Biochemist: The binder, a nanobody, covers a patch of strands and loops on its target, a lipocalin-like domain-containing protein from Acinetobacter nectaris. The two starting sequences are these, numbered sequentially along each chain.
Target: MKLYRTIILLSCSIPLIACAQTNSILKGQENFIGHWKAPHSEIVVDRNGTFKYSSAYQTENKTANTFEQSSSQSNISAPISQINNQKIQVGTGDFSTTFNVNKPPYQQNGAWHMTINSENYSK
Starting nanobody: QVQLVETGGGLVQPGGSLRLSCTASGFTFSIFVMTWYRQAPGKQRELVAVISSNGGSTNYTDSVRGRFTISRDNTKNMVYLQMNSLKPEDTAVYYCNVLFNTSWGQGTQVTVSS

Folding the sequences together gives this model.
Amino acid sequence: MKLYRTIILLSCSIPLIACAQTNSILKGQENFIGHWKAPHSEIVVDRNGTFKYSSAYQTENKTANTFEQSSSQSNISAPISQINNQKIQVGTGDFSTTFNVNKPPYQQNGAWHMTINSENYSK
Amino acid sequence: QVQLVETGGGLVQPGGSLRLSCTASGFTFSIFVMTWYRQAPGKQRELVAVISSNGGSTNYTDSVRGRFTISRDNTKNMVYLQMNSLKPEDTAVYYCNVLFNTSWGQGTQVTVSS
Repeated sequence: MKLYRTIILLSCSIPLIACAQTNSILKGQENFIGHWKAPHSEIVVDRNGTFKYSSAYQTENKTANTFEQSSSQSNISAPISQINNQKIQVGTGDFSTTFNVNKPPYQQNGAWHMTINSENYSK
Repeated sequence: QVQLVETGGGLVQPGGSLRLSCTASGFTFSIFVMTWYRQAPGKQRELVAVISSNGGSTNYTDSVRGRFTISRDNTKNMVYLQMNSLKPEDTAVYYCNVLFNTSWGQGTQVTVSS
């Protein structure tokens, strides 16, 4: 019979600090946290301070004798360096990317909304 | 959503020049940091050049510094790579991308043959 190490089980099952901790970059901006959807793009603001932006675009190319359909995807995943009611900045220094916040997160009719770079998101 | 199309690759002799172009569509191009990467056969893809969203800052890997120039035209949604004094070791598929984007297009082949 193997000795069951209660310490390992408790450590793996209920990691209090990892489950509850919000990255300090998000302090005061917790309403941004979540998975946000727009018609052709998604934003994830993770509690750990990671920003993800993905978009999907289908392009139809037609010529006299052909029809082509292609899909383009962008899958950005980067640490948040600044987030407030005006911008979400990812990366640091001269090579950071800034997403404009037109409307910060707000509730309307039981759902959350925001507007980033003129696109409307909900969660 | 980002669509990027690389053009301008080809076969050139050592010491020659090429200008690569990257046409962007379907997004607000001017907010993104743009990059050129390259991948030679059997090697990992490597960063070649990077340009800030407004074009005010650039950087290069050491092996191309002084020979390659990255530039952008935000009014035309274009990124360029001017490649001068080409060497056989510059032979690779060149890719344009948005910084931090994990998806890659087809790229454009540059071959520098003796």
What does the patch look like?

Structural biologist: Its strands offer greasy and small residues, among them I76, A78, V90 and F99. The loops add F95, a large aromatic, beside the acidic D94. CDR1 lies over I76, T97 and F99, CDR2 over D94 and F95, and CDR3 along N75, A78 and G91. All of this is computed: both the complexes and the binding outcomes are model predictions, not measurements.

Biochemist: Take F32S with I51V. In the parent sequence, F32 in CDR1 packs against the target's I76, T97 and F99, while I51 in CDR2 only grazes F95.

Structural biologist: The pair is predicted to be deleterious, and the model gives no reliable placement for either new residue. Serine is too small and polar to replace the phenylalanine's greasy contacts, which may explain it, though I51V is not tested separately.

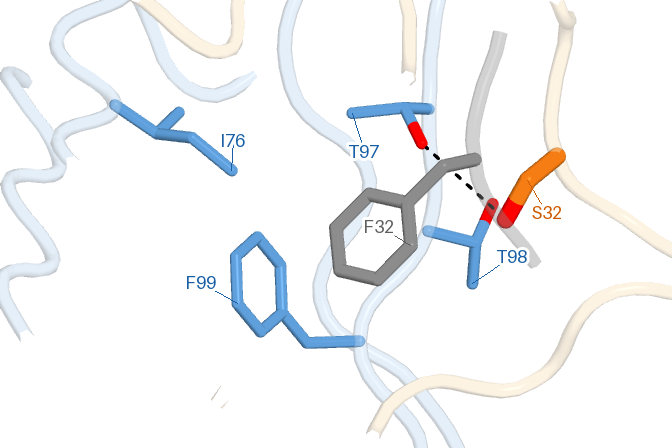
Close-up of mutation F32S, with the old side chain gray, the new one orange and the target's I76, T97, T98 and F99 blue. In every panel, a dashed line is a polar contact in that particular model; the text follows the consensus of the predictions, so the two can differ.

Biochemist: Now I51V with T58G. Both positions are in CDR2, and both old side chains make only slight contact with the target's F95.

Structural biologist: This variant is predicted to be deleterious too. No dependable contacts can be read for V51 or G58. Both mutations remove bulk near F95, a possible cause, but the contacts at stake were small and don't really explain the result.

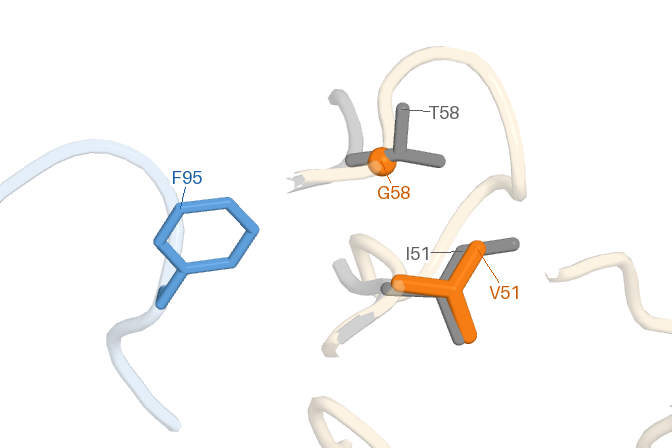
Mutations I51V and T58G, laid onto the parent's pose, with the target's F95.

Biochemist: In CDR3, consider T102N with S103L. T102 hydrogen-bonds to the backbone of the target's N75 through both its own backbone and its side chain. S103 lightly touches Q73 and N75.

Structural biologist: That pair is predicted to be neutral, so the parent sequence stays. N102 still hydrogen-bonds to N75 and packs on it, and L103 packs on Q73, S74 and N75. The extra leucine contact perhaps only offsets what changes at 102.

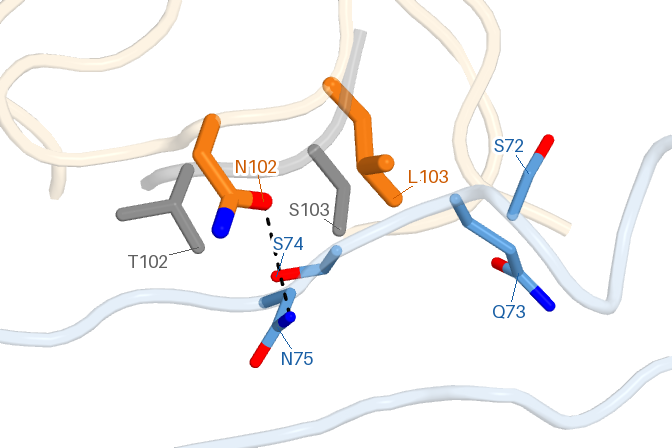
Mutations T102N and S103L, with the target's S72, Q73, S74 and N75.

Biochemist: Next, V50S in CDR2 with F100I in CDR3. V50 packs on the target's F95, and F100 on A78 and G91.

Structural biologist: Together they are predicted to be deleterious, with no trustworthy pose for S50 or I100. Both mutations shrink a hydrophobic side chain, so lost greasy contact is a fair inference. The pair doesn't say which loss matters more.

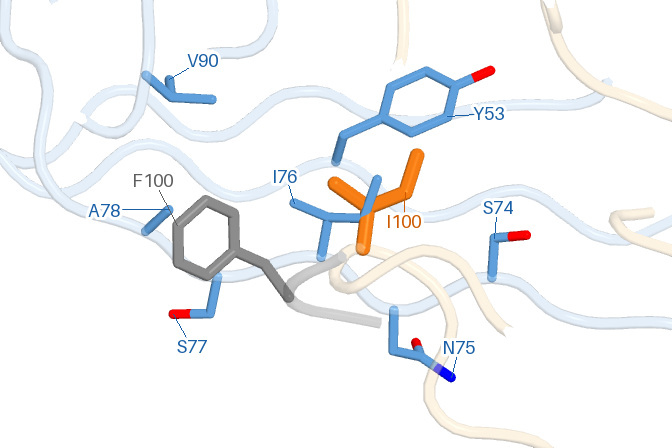
Mutation F100I, laid onto the parent's pose, with target residues including N75, I76, A78 and V90.

Biochemist: S57D is a single mutation in CDR2. S57 hydrogen-bonds to the target's D94 and also packs on D94 and F95.

Structural biologist: It is predicted to be deleterious, and the modeled position of D57 is too uncertain to interpret. The likely reason is charge: an aspartate here would put two acids side by side, where serine can hydrogen-bond to D94 without repelling it.

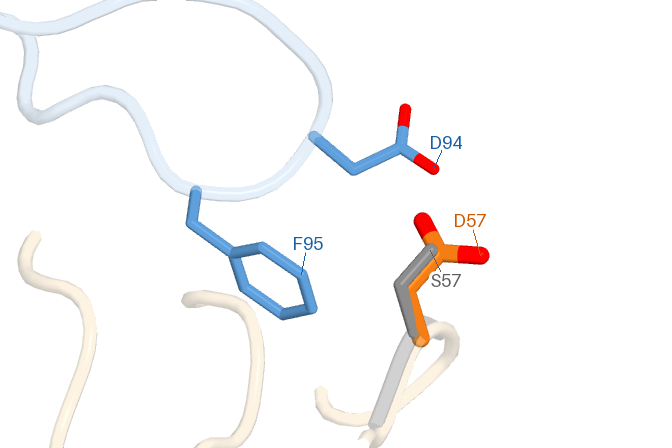
Mutation S57D, laid onto the parent's pose, with the target's D94 and F95.

Biochemist: What of I31L with T102N? I31 in CDR1 skims the target's T97, T98 and N117, and T102 makes its hydrogen bonds to N75.

Structural biologist: The variant is predicted to be deleterious, without a clear pose for either residue. T102N was tolerated alongside S103L, so suspicion leans toward I31L, but nothing here isolates it, and the contacts give no firm reason.

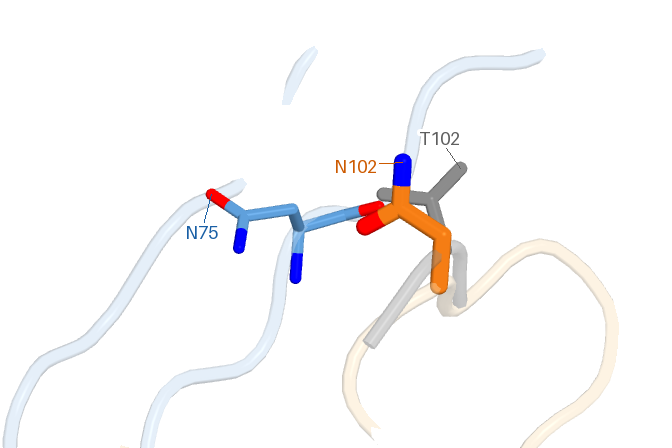
Mutation T102N, laid onto the parent's pose, with the target's N75.

Biochemist: Back in CDR2, V50F comes with S52V. Both old residues pack on the target's F95.

Structural biologist: The prediction is deleterious, and the model is unsure where F50 and V52 go. Both new side chains are bulkier, so crowding around F95 is a plausible cause. Which one is responsible stays open.

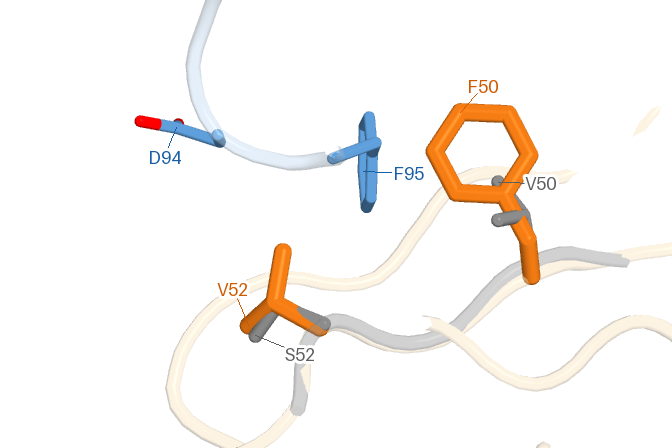
Mutations V50F and S52V, laid onto the parent's pose, with the target's D94 and F95.

Biochemist: I31S changes CDR1 alone. The isoleucine has only light contact with T97, T98 and N117 on the target.

Structural biologist: Even so, I31S is predicted to be deleterious, and S31 has no well-defined contacts in the model. Serine gives up most of the hydrophobic surface at this position, which probably counts against it.

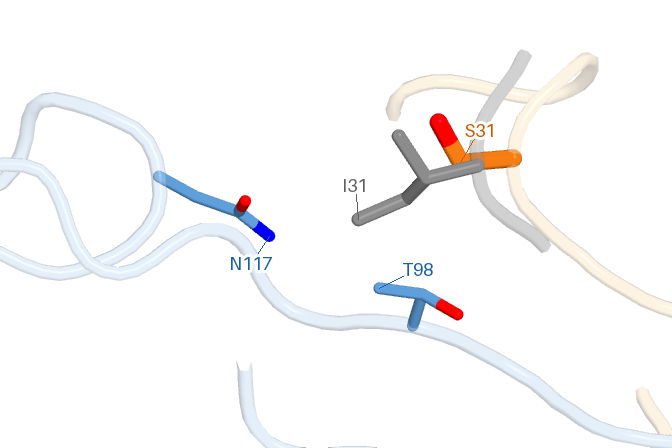
Mutation I31S, with the target's T98 and N117.

Biochemist: Then F27S with N101S. F27 in CDR1 has no lasting contact with the target. N101 in CDR3 packs on S74, and its side chain hydrogen-bonds to the backbone of N75.

Structural biologist: This pair is predicted to be strongly beneficial, so S27 and S101 join the parent sequence. S27 still makes no steady contact, and S101 merely brushes N75. Nearby, however, F100 gains packing on V90 and a backbone-to-backbone hydrogen bond with S77, and Q1 now packs on Q73. The smaller serine at 101 may let CDR3 settle closer, but F27S could contribute as well.

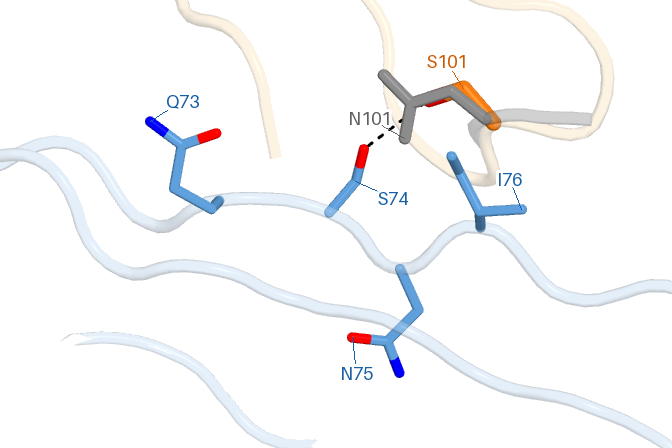
Mutation N101S, with the target's Q73, S74, N75 and I76.

Biochemist: On that new parent sequence, V33I adds a little bulk in CDR1, where V33 packs on the target's F95 and S96.

Structural biologist: V33I is predicted to be strongly deleterious, and I33 can't be placed with any confidence. The two side chains are alike in character and differ in size, so a tight fit against F95 is the likeliest explanation.

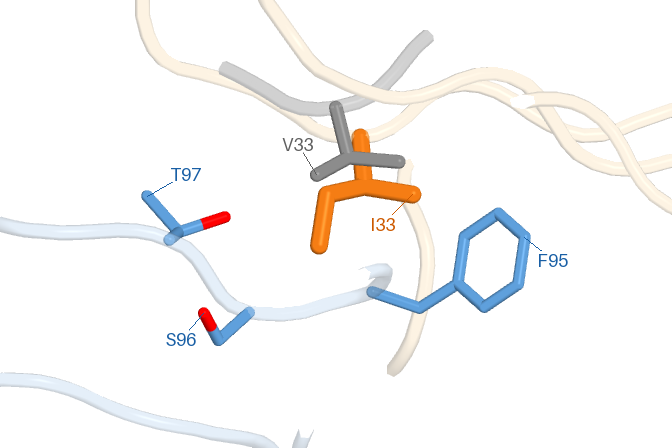
Mutation V33I, with the target's F95, S96 and T97.

Biochemist: F32Y and L99D come together. F32 now packs on the target's Y53, I76, T97 and F99, and L99 in CDR3 slightly touches I76 and F95.

Structural biologist: They are predicted to be strongly deleterious, and neither new contact set is reliable. Both mutations bring polarity to a greasy area, and L99D also brings a negative charge. Their shares can't be separated.

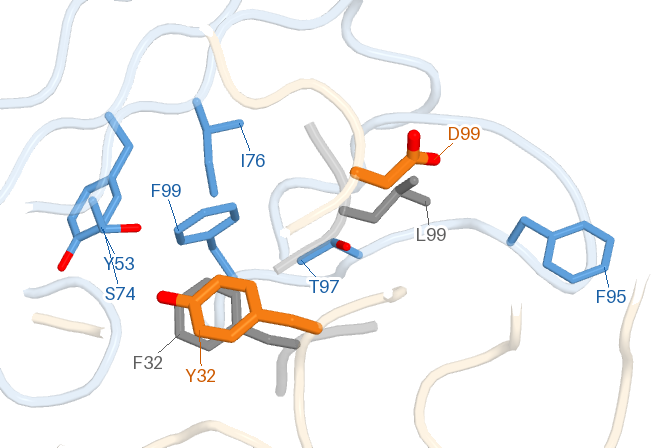
Mutations F32Y and L99D, with target residues including Y53, I76, F95 and F99.

Biochemist: N59S is paired with F100V. N59 in CDR2 packs on F95. F100 packs on the target's A78, V90 and G91 and keeps its backbone hydrogen bond with S77.

Structural biologist: Again the prediction is strongly deleterious, with both new residues poorly resolved. Valine covers less surface than phenylalanine, which would weaken the contact at 100, yet N59S may also do harm.

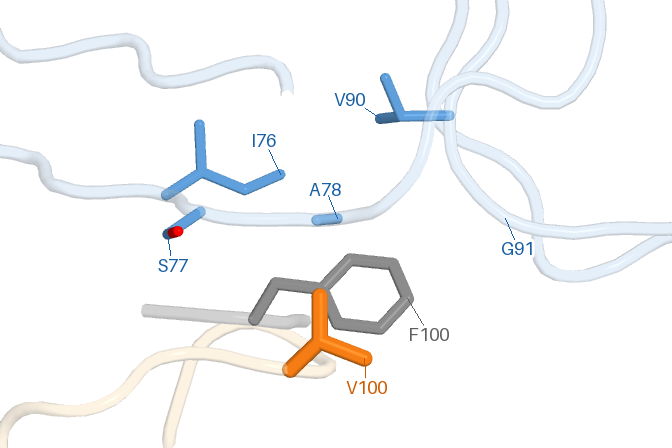
Mutation F100V, with the target's I76, S77, A78, V90 and G91.

Biochemist: T28I stands alone in CDR1. The threonine hardly reaches the target's Y53.

Structural biologist: T28I is predicted to be beneficial and is carried forward. I28 packs on Y53 and N117, and neighboring I31 now packs on T97, although Q1 loses its packing on Q73. A larger hydrophobic side chain seems to suit the aromatic Y53.

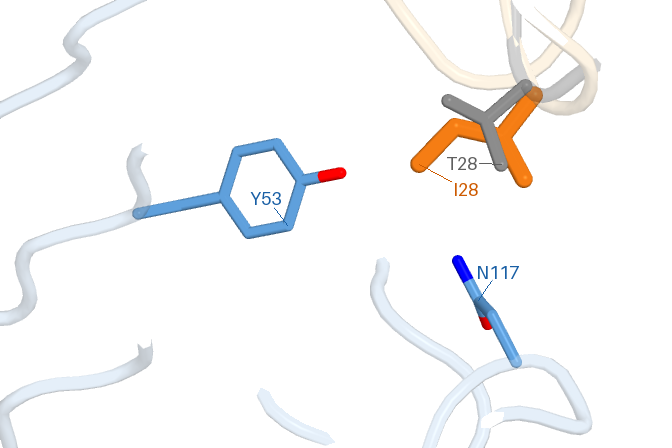
Mutation T28I, with the target's Y53 and N117.

Biochemist: F100N tests that CDR3 position by itself. F100 still packs on A78, V90 and G91 and hydrogen-bonds to S77 through its backbone.

Structural biologist: It is predicted to be deleterious. N100 keeps the backbone bond with S77 and the packing on A78, but loses V90 and G91. A small polar side chain is a poor substitute for an aromatic ring on this surface.

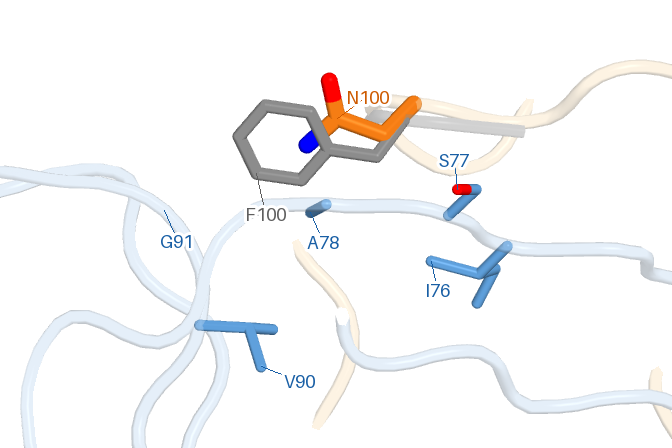
Mutation F100N, with the target's I76, S77, A78, V90 and G91.

Biochemist: F100Y keeps the ring, and S101I accompanies it. The side chain of S101 hydrogen-bonds to the backbone of the target's N75, and F100 has the contacts just described.

Structural biologist: The pair is predicted to be strongly deleterious. Y100 retains S77, A78 and G91 but not V90, while I101 packs on S74 in place of the hydrogen bond to N75. Losing that polar contact may hurt, as may tyrosine's added hydroxyl; the two effects are tangled.

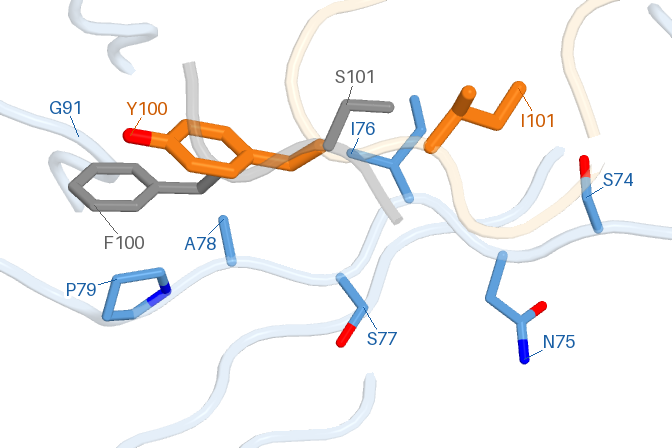
Mutations F100Y and S101I, with target residues including S74, N75, S77, A78 and G91.

Biochemist: T102Y with S103P is a bigger change in CDR3. T102 hydrogen-bonds to N75's backbone through its own backbone and its side chain, and S103 lightly touches Q73 and N75.

Structural biologist: It is predicted to be deleterious. Y102 has only a glancing contact with N75, and P103 touches much what S103 did. The lost hydrogen bonds are a reasonable explanation, with bulky tyrosine and rigid proline both possible causes.

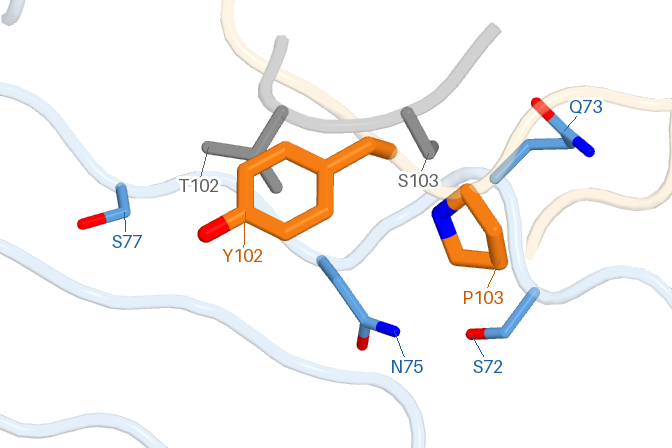
Mutations T102Y and S103P, with the target's S72, Q73, N75 and S77.

Biochemist: I31K puts a charge in CDR1. I31 now packs on the target's T97 and F99.

Structural biologist: I31K is predicted to be strongly deleterious. K31 packs on N117 instead, and Q1 loses its packing on Y57. A charged lysine is a poor match for the greasy contact with F99.

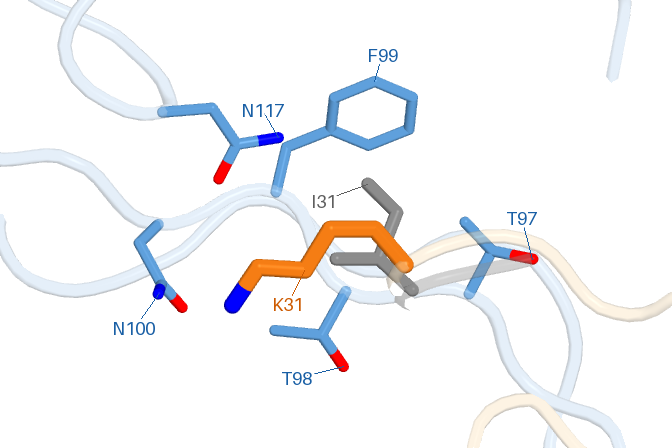
Mutation I31K, with target residues including T97, F99 and N117.

Biochemist: S101L isolates position 101, where the serine hydrogen-bonds to the backbone of N75.

Structural biologist: It is predicted to be strongly deleterious, even though L101 packs on S74 and N75. F100 loses both its backbone bond with S77 and its packing on V90. Leucine can't replace the serine's hydrogen bond, and its bulk probably disturbs the loop.

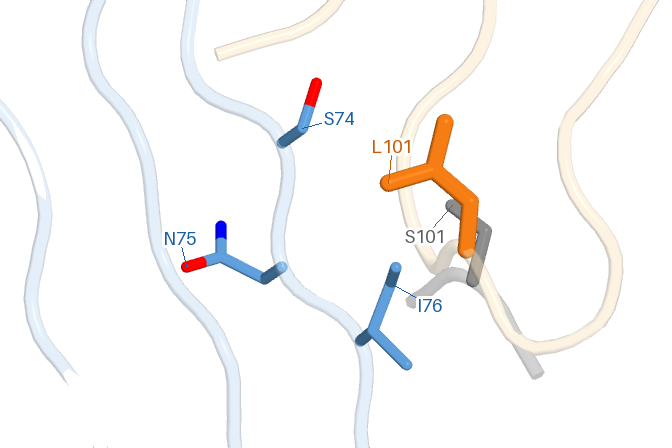
Mutation S101L, with the target's S74, N75 and I76.

Biochemist: G26M in CDR1 is joined by L99K in CDR3. G26 has no steady contact with the target, and L99 slightly touches I76 and F95.

Structural biologist: The pair is predicted to be beneficial and enters the parent sequence. M26 still has no steady contact, but the side chain of K99 hydrogen-bonds to the backbone of F95. Some packing goes: F32 loses T97 and V33 loses S96. The new polar contact may outweigh that, though G26M's share is unknown.

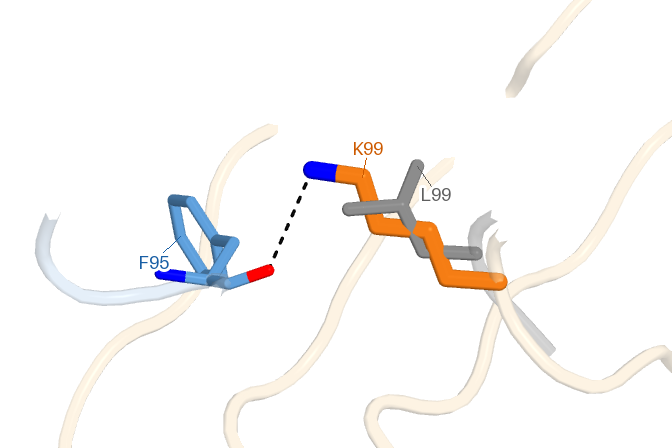
Mutation L99K, with the target's F95.

Biochemist: Which design ends up on top?

Structural biologist: The one carrying F27S, N101S, T28I, G26M and L99K. Its binding is predicted to be far better than the starting nanobody's.
Best design: QVQLVETGGGLVQPGGSLRLSCTASMSIFSIFVMTWYRQAPGKQRELVAVISSNGGSTNYTDSVRGRFTISRDNTKNMVYLQMNSLKPEDTAVYYCNVKFSTSWGQGTQVTVSS

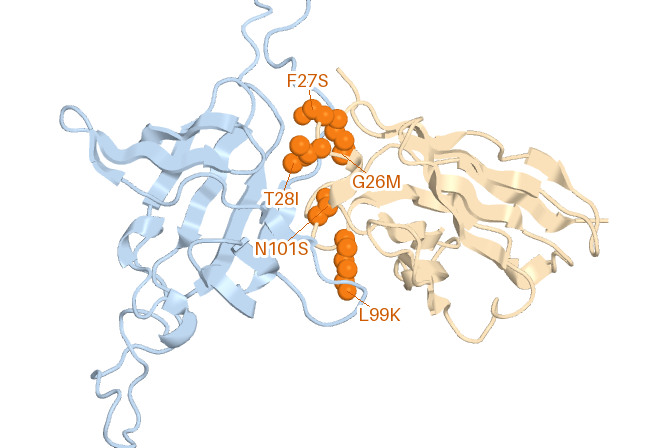
The whole final complex, target pale blue and binder pale orange, with the side chains that differ from the start as orange spheres.

Biochemist: So what does this target want from a binder?

Structural biologist: The predictions favor a snug, mostly hydrophobic surface with a few well-placed polar contacts. At 100, keep phenylalanine against A78, V90 and G91: asparagine fails alone, and isoleucine, valine and tyrosine fail in pairs. At 101, serine looks better than leucine, and probably better than isoleucine or asparagine, which were tested only in pairs.

Biochemist: And the other two loops?

Structural biologist: In CDR1, isoleucine at 28 suits Y53, and isoleucine at 31 is preferred over serine or lysine. Valine at 33 should not grow to isoleucine. Phenylalanine at 32 seems worth keeping, though its replacements were never tested alone. In CDR2, serine at 57 pairs with D94, so avoid an acid there. Around F95, valine at 50, serine at 52 and asparagine at 59 are best left as they are, with the same caution about paired mutations. At 99, lysine appears to suit the backbone of F95 and aspartate does not, but both came with partners. At 102, threonine or asparagine can hold N75, while tyrosine looks unfavorable.